# Antibody mutations at a basic surface of a cyanobacterial winged helix-turn-helix protein

Target, a winged helix-turn-helix domain-containing protein from Cyanophyceae: MTYIKIITPTPGLNTKERVLQIIENRETGITIKEMSQKVNRPVSMLQICLKQLISAKKVRARKSKVSNNLIYYPRTN

Starting antibody Fv: VH: QVQLQESGPGLVKPSETLSLTCTVSGGSIRNYELSWVRQPPGKGLEWIGYIFDSGTTNYNPSLKSRLTISVDMSKSQFSLTLSSATAADTAVYYCAREDDPSLSDALAYWGQGTLVTVSS VL: DIVMTQSPLSLPVTPGEPASISCRSSQSLLFIDGDNLLAWYLQKPGQSPQLLIYLASDRASGVPDRFSGSGSGTDFTLKISRVEAEDVGVYYCMQALQAPYTFGQGTRLEIK

Computed backbone of the complex, before any changes:
């Protein structure tokens, strides 16, 4: 028997959930500029999402020593 | 396991250039903060500076005018030069590397240190 | 520069008893994400420094759980619940919030 799974886009993910999902899939870190290329939302909305995720202890931030931009990482603890 | 080893002359004459190389084995230098720290005999630790494989550096302002840190990716090495050496530069010199840039800039791996004496 | 001040500078301890070392910074080490960018190192006699604690409270790999770090902002503490002979050496705190990275003066722990 061949099981055929209908693959649909993940409906209903809010921007915060999508941002977290992207960060969790990129353990080497991501900048807000890189995030804006993956999520079609205003940077100001992405900043709010990141602040909320940091406050919720789901994300950590570090300053890049090369560019001085913030890099966002998943928080595993 | 990541291992770091300092090498270079142990004796430097005043006004000459102090030069050291750190060789990293058992791990990568790519995308890691690579640091130099020194310790005058019987005294505390002083951070000298760091370099990334990109060539980006940051130097302790107290040494910046005389200091160069460089990296050689093909040899897995990074180096320190300190020009116009004086007796105040006599110290054990350590190279060090961070463990995980996502966590902190803490220095997880250290070389064994090499004493450099600046004496006439 | 961020000044790091340790106390005490000399700490004689009887084996099996607790020890506590204070480290204070001239400005807050709290980064925007809530982490404190402070590390503790032990330099045993004749050896290189070794990392004990990072992010104020996280133990480095292989560090026994009798070592614990605490504190936030400008006031940090390293505790050893029961001192052992191998714990002898000089303990340093270091801030890595901003360059130049700076160490405390060190606390020499000795068995008496």

The site centered on target strand residues R60, A61, R62, K63, L70 and Y73, bordered by helix residue I54 and loop residues K57, K65, V66 and R75. Antibody residues are marked HC (heavy chain) or LC (light chain) and numbered sequentially along each chain; unmarked residues belong to the target. Every structure and binding outcome here was computed, and none was measured.

Initially, LC D33 and LC D35 in CDR-L1 formed salt bridges with the target's arginines, while LC F31 lay against A61, R62 and L70. In CDR-H3, HC S102 rested on Y73, the HC L103 backbone hydrogen-bonded to R62, and HC D105 paired with K65. From CDR-H2, HC Y50 and HC F52 contacted K65, and HC T56 met V66. Each mutant was built from and compared with the working design, the best so far.

## HC R30S + LC D35S + LC A60F + LC Y101H

This combination was predicted to be damaging, and it gave no reliable pose. LC D35 had formed salt bridges with R60, R62 and R75, which neutral serine cannot do. LC Y101 had only grazed K65, and the other positions lacked stable contacts. Lost charge was a plausible cause, though no mutation was isolated.

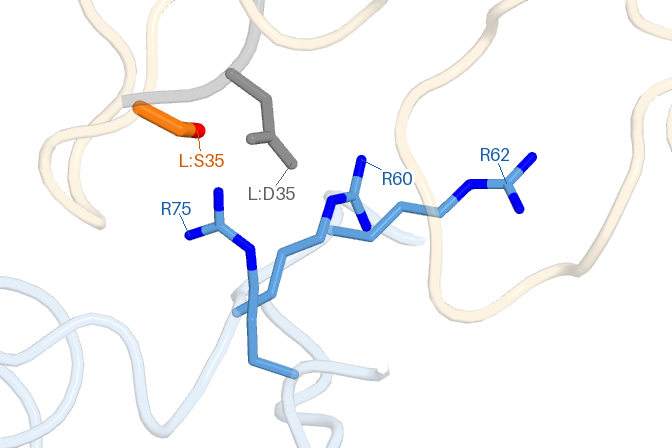
LC D35S beside R60, R62 and R75, with the old side chain gray, the new one orange and target residues blue. These views use one predicted model apiece and draw its polar contacts as dashes; the text counts only contacts that most of the models share.

## HC S102G

Predicted affinity was higher with HC S102G, which became the working design. Glycine kept little of the serine's contact with Y73, but neighboring HC L103 now packed against that ring. HC D105 switched from K65 to R62, and LC D35 released R60. Added flexibility may have let CDR-H3 settle better in this background.

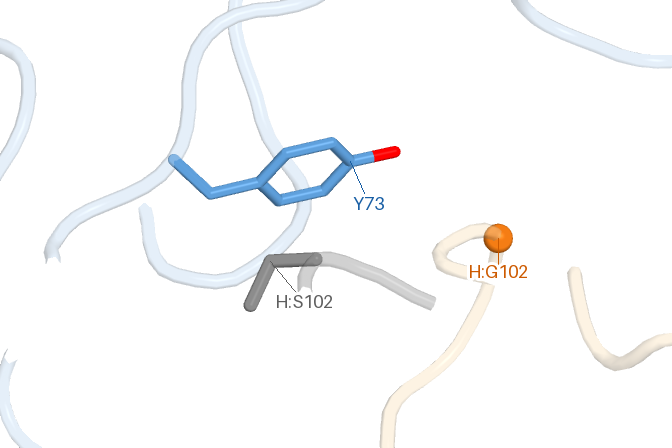
HC S102G near Y73, with the old binder overlaid on the new pose.

## HC R30S

HC R30S was strongly disfavored by the calculation, and no dependable pose emerged. This CDR-H1 arginine had made no lasting contact with the target, so the contacts did not explain the loss.

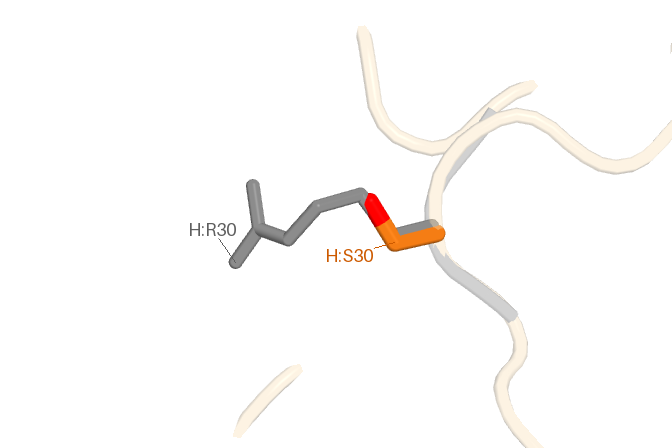
HC R30S overlaid on the earlier pose, with no target residue close enough to draw.

## HC T56S

With HC T56S, predicted affinity was lower. Threonine had packed against V66, whereas serine scarcely reached it. Serine keeps the hydroxyl but lacks the methyl group, suggesting that this CDR-H2 position supplied a useful nonpolar contact to the valine.

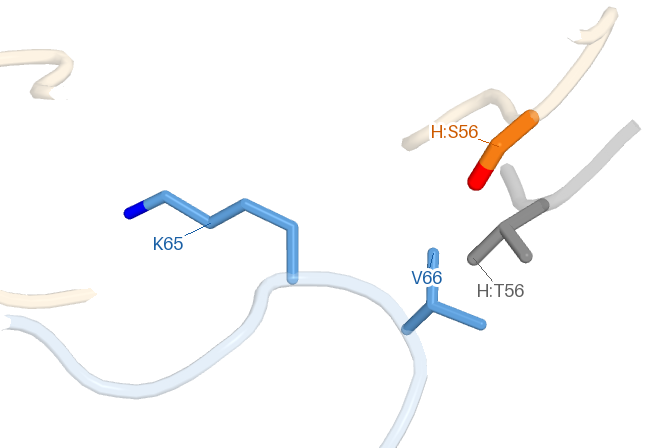
HC T56S beside K65 and V66.

## HC Y32Q + LC L37F

This pair was predicted to be advantageous and was carried forward. In CDR-L1, phenylalanine packed against R62, which leucine had only brushed. HC position 32 made no stable contact as either residue. HC D105 returned from R62 to K65, LC D35 regained R60, and LC F31 left L70. An aromatic face suits arginine's flat, charged end, making LC F37 a plausible contributor, but neither mutation was tested alone.

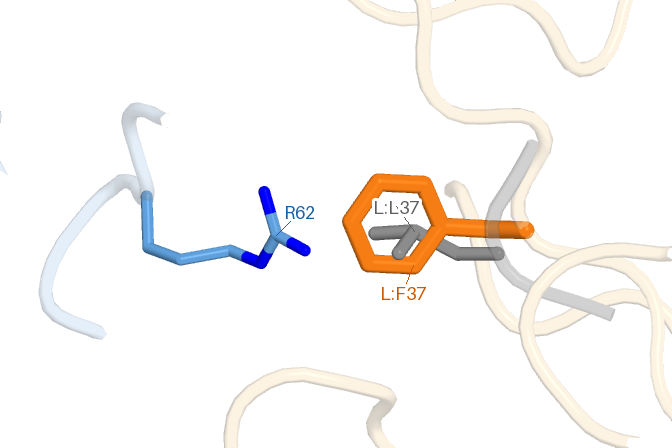
LC L37F beside R62.

## HC D100S

HC D100S was predicted to be tolerated, with no clear gain, and was not kept. Neither side chain engaged the target steadily, so this CDR-H3 charge appeared dispensable. HC L103 lost its packing against R62 and Y73 without an evident penalty.

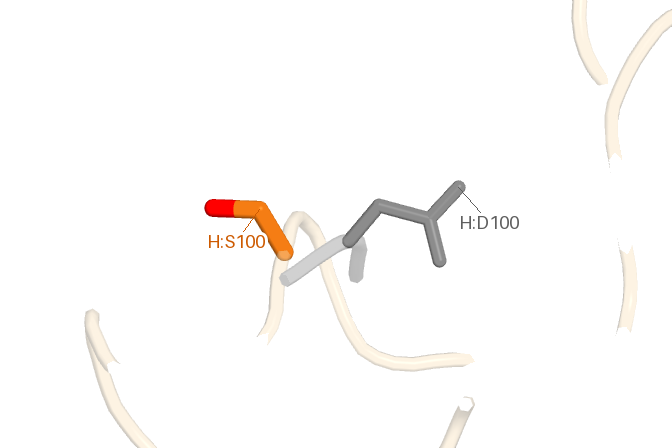
HC D100S, with no target residue within drawing range.

## HC R30S

In the working design that now carried HC Y32Q + LC L37F, HC R30S left predicted affinity essentially unchanged and was not adopted. Neither residue had a stable target contact. The contrast with its earlier result suggested a dependence on background, or a less secure earlier pose.

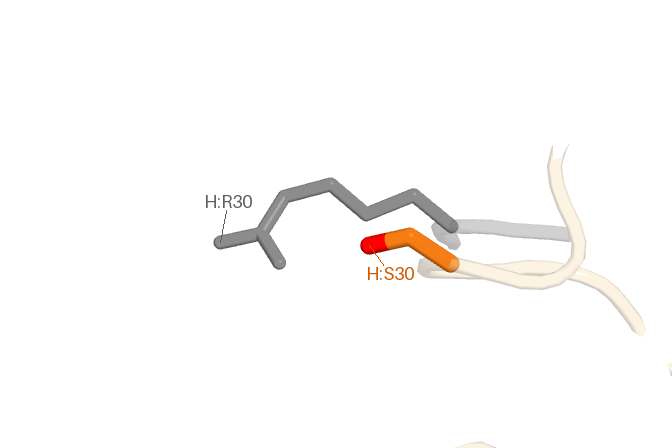
HC R30S, with no target residue near enough to show.

## LC L55D

The calculation disfavored LC L55D. The CDR-L2 leucine had lightly touched R60 and R62, and aspartate formed salt bridges with both. However, HC L103 lost its packing on R62 and Y73, and HC D105 moved from K65 to R62. HC P101 picked up Y73, and the HC L103 backbone bonded to R60. The new charge pairs apparently did not repay the rearrangement of CDR-H3 or the cost of stripping water from a carboxylate.

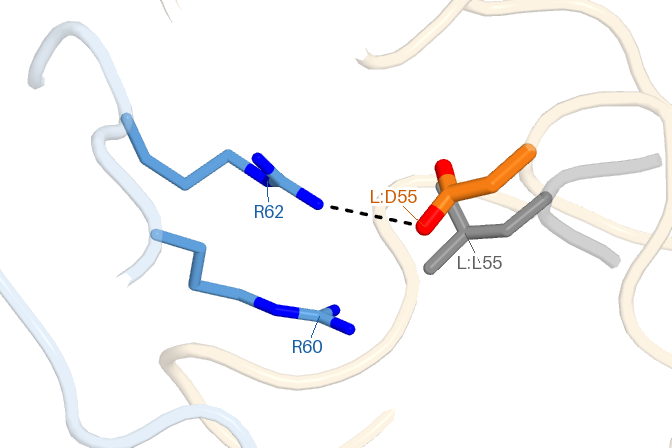
LC L55D beside R60 and R62.

## LC D33V + LC L55W

Predicted affinity was far lower for this mutant, which lacked a credible pose. LC D33 had packed against R60, hydrogen-bonded to the A61 backbone, paired with R62 and R75, and bonded to R75 through its own backbone. Valine cannot supply those polar side-chain interactions. Tryptophan may also have crowded R60 and R62, so the blame could not be divided.

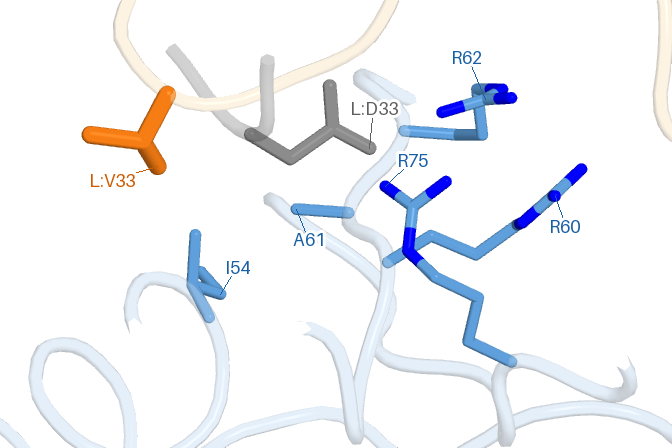
LC D33V overlaid on the earlier pose, near I54, R60, A61, R62 and R75.

## HC F52M + HC L103F + LC D35N + LC L55K

These mutations together were predicted to be severely damaging, leaving no trustworthy pose. They removed the HC F52 ring from K65 and V66, enlarged HC L103 where it met R62 and Y73, and neutralized LC D35. The new LC lysine also brought positive charge near R60 and R62. Any of these could have contributed.

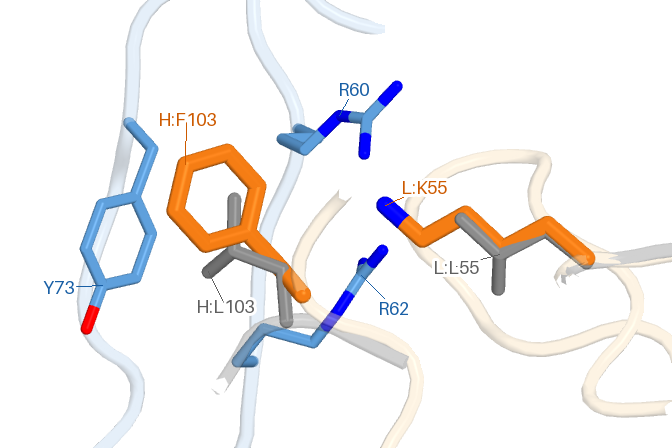
HC L103F and LC L55K overlaid on the earlier pose, near R60, R62 and Y73.

## LC A60F

The calculation was indifferent to LC A60F, and the working design stayed as it was. Neither alanine nor phenylalanine at this CDR-L2 position held a target contact, so the added ring offered no direct benefit.

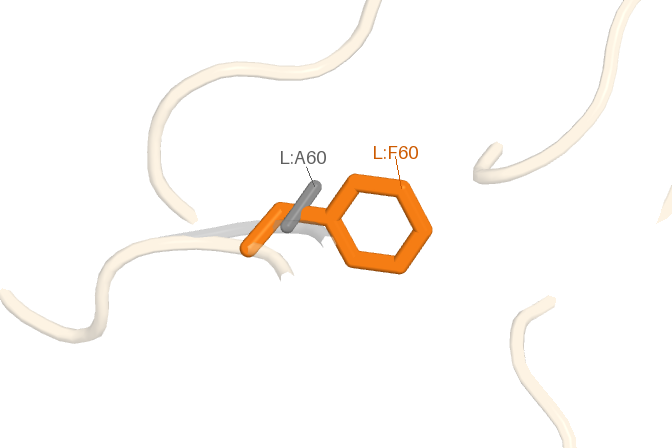
LC A60F, with no target residue close enough to draw.

## HC D100S + HC G102S + HC L107F + LC A60F

This set was favored by the calculation and became the working design. The restored HC S102 lightly touched R60 and R62, while the other mutated positions stayed out of stable contact. HC L103 extended its packing to R60, and LC D35 lost its salt bridge there.

HC D100S and LC A60F had each been neutral alone, pointing to the other mutations or to a combined effect, perhaps on the shape of CDR-H3. Glycine's earlier advantage evidently did not make it a requirement.

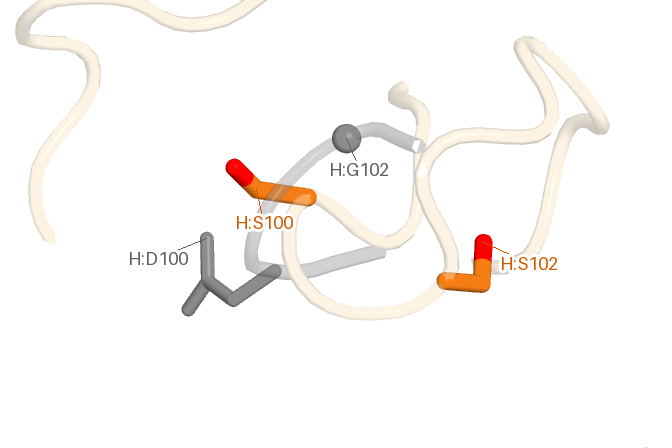
HC G102S and HC D100S, with the old binder overlaid on the new pose and no target residue close enough to draw.

## LC L55N + LC Y101S

Predicted affinity fell with this pair. Asparagine, like leucine, only skimmed R60 and R62, and serine gave up the faint CDR-L3 contact with K65. HC L103 lost its packing against R60, R62 and Y73, while HC S102 gained Y73 and a backbone hydrogen bond to R60. As with LC L55D, a polar replacement coincided with lost HC L103 packing, hinting that LC L55 supported that arrangement.

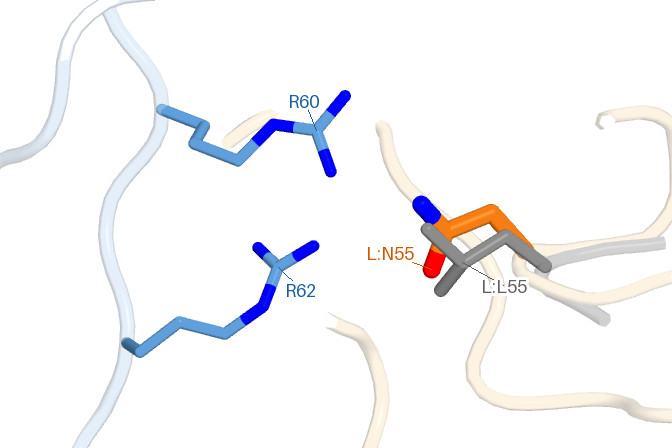
LC L55N beside R60 and R62.

## HC S54K + LC Y101G

This mutant was predicted to be tolerated but no better, and it was set aside. The marginal contacts of HC S54 with V66 and LC Y101 with K65 disappeared. HC S102 gained a backbone hydrogen bond to R60, and LC F31 lost R62. The LC Y101 ring thus seemed expendable, which cast more suspicion on LC L55N in the preceding mutant.

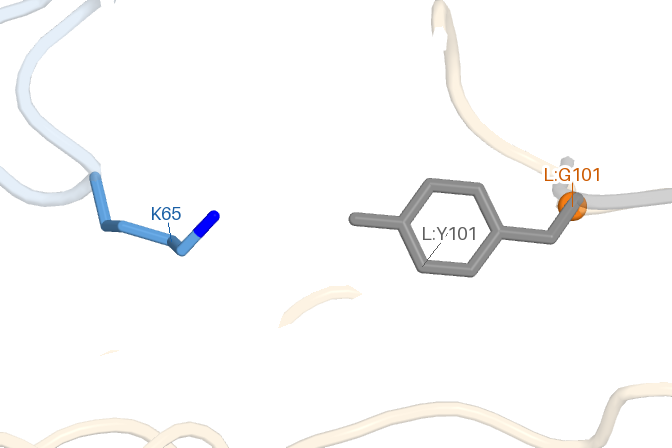
LC Y101G near K65.

## HC L103V + LC D33N + LC D35Y + LC F37W

The calculation heavily disfavored this combination and found no convincing pose. Every replaced residue had contacted R62. Both CDR-L1 charges facing R62 and R75 were removed, HC L103 was shortened, and LC F37 was enlarged. Charge loss was a likely factor, though inseparable from the changes in shape.

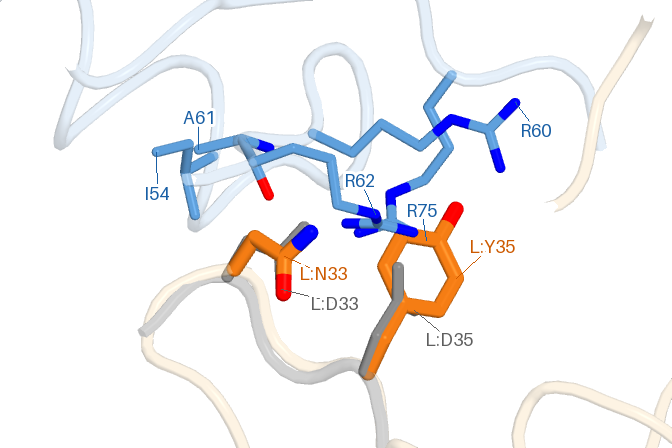
LC D33N and LC D35Y overlaid on the earlier pose, near I54, R60, A61, R62 and R75.

## HC R30S + HC S54G + LC D35S + LC F37L

Predicted affinity was much lower here, and the pose shifted. LC S35 only grazed R75, where aspartate had paired with both R62 and R75. LC L37 brushed R60 instead of packing on R62, and neither mutated HC position held a stable contact. R62 found new partners in HC E98, HC D105 and the HC P101 backbone, but HC L103 lost its packing. These substitute contacts apparently could not replace the CDR-L1 hold on the arginines.

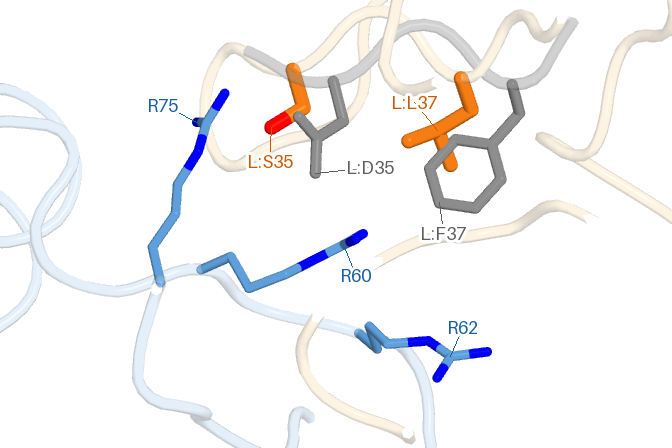
LC D35S and LC F37L near R60, R62 and R75.

## LC I32T + LC D35S

This pair was predicted to be highly damaging, with no well-defined pose. LC I32 had packed against L70, and threonine offers less nonpolar surface. Serine again removed the charge facing R62 and R75. Every mutant lacking LC D35 fared worse, although each also carried other mutations.

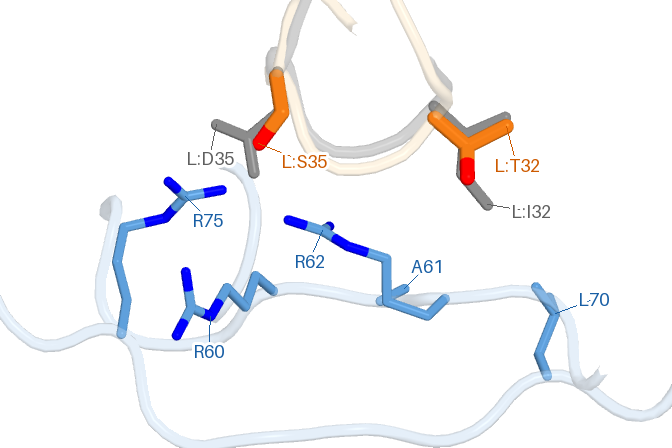
LC D35S and LC I32T overlaid on the earlier pose, near R60, A61, R62, L70 and R75.

## The resulting design and the target's preferences

The best design overall: VH: QVQLQESGPGLVKPSETLSLTCTVSGGSIRNQELSWVRQPPGKGLEWIGYIFDSGTTNYNPSLKSRLTISVDMSKSQFSLTLSSATAADTAVYYCAREDSPSLSDAFAYWGQGTLVTVSS VL: DIVMTQSPLSLPVTPGEPASISCRSSQSLLFIDGDNFLAWYLQKPGQSPQLLIYLASDRFSGVPDRFSGSGSGTDFTLKISRVEAEDVGVYYCMQALQAPYTFGQGTRLEIK

It carried HC Y32Q + HC D100S + HC L107F + LC L37F + LC A60F, with HC position 102 back at serine. Its predicted binding was far better than the start's, although the modelled interface was only moderately confident.

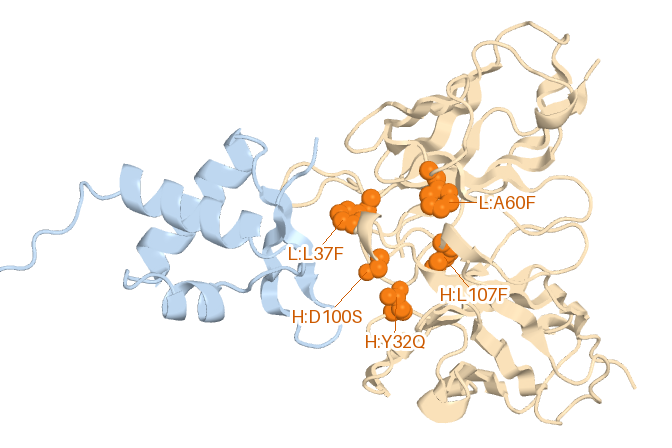
The final complex, with the target pale blue, the binder pale orange and side chains that differ from the start as orange spheres.

The predictions favored well-placed acids surrounded by nonpolar packing. At R62 and R75, they favored keeping aspartate at LC 33 and LC 35, with LC D33 also bonding to the A61 backbone. Around these sat aromatic LC F31 on A61 and R62, aromatic LC F37 on R62, and aliphatic LC I32 on L70. HC L103 spanned R60, R62 and Y73 and hydrogen-bonded to R62 through its backbone.

At the neighboring loop, the favored model held K65 with acidic HC E33 and HC D105 and aromatic HC Y50 and HC F52. V66 met HC F52 and HC T56, where threonine was preferred to serine.

The predictions argued against neutralizing the CDR-L1 aspartates or replacing LC L55, though only LC L55D was tested alone. It showed that extra salt bridges to this basic surface could accompany lower predicted affinity. Positions without direct contacts, including HC 30, are best judged afresh in each background.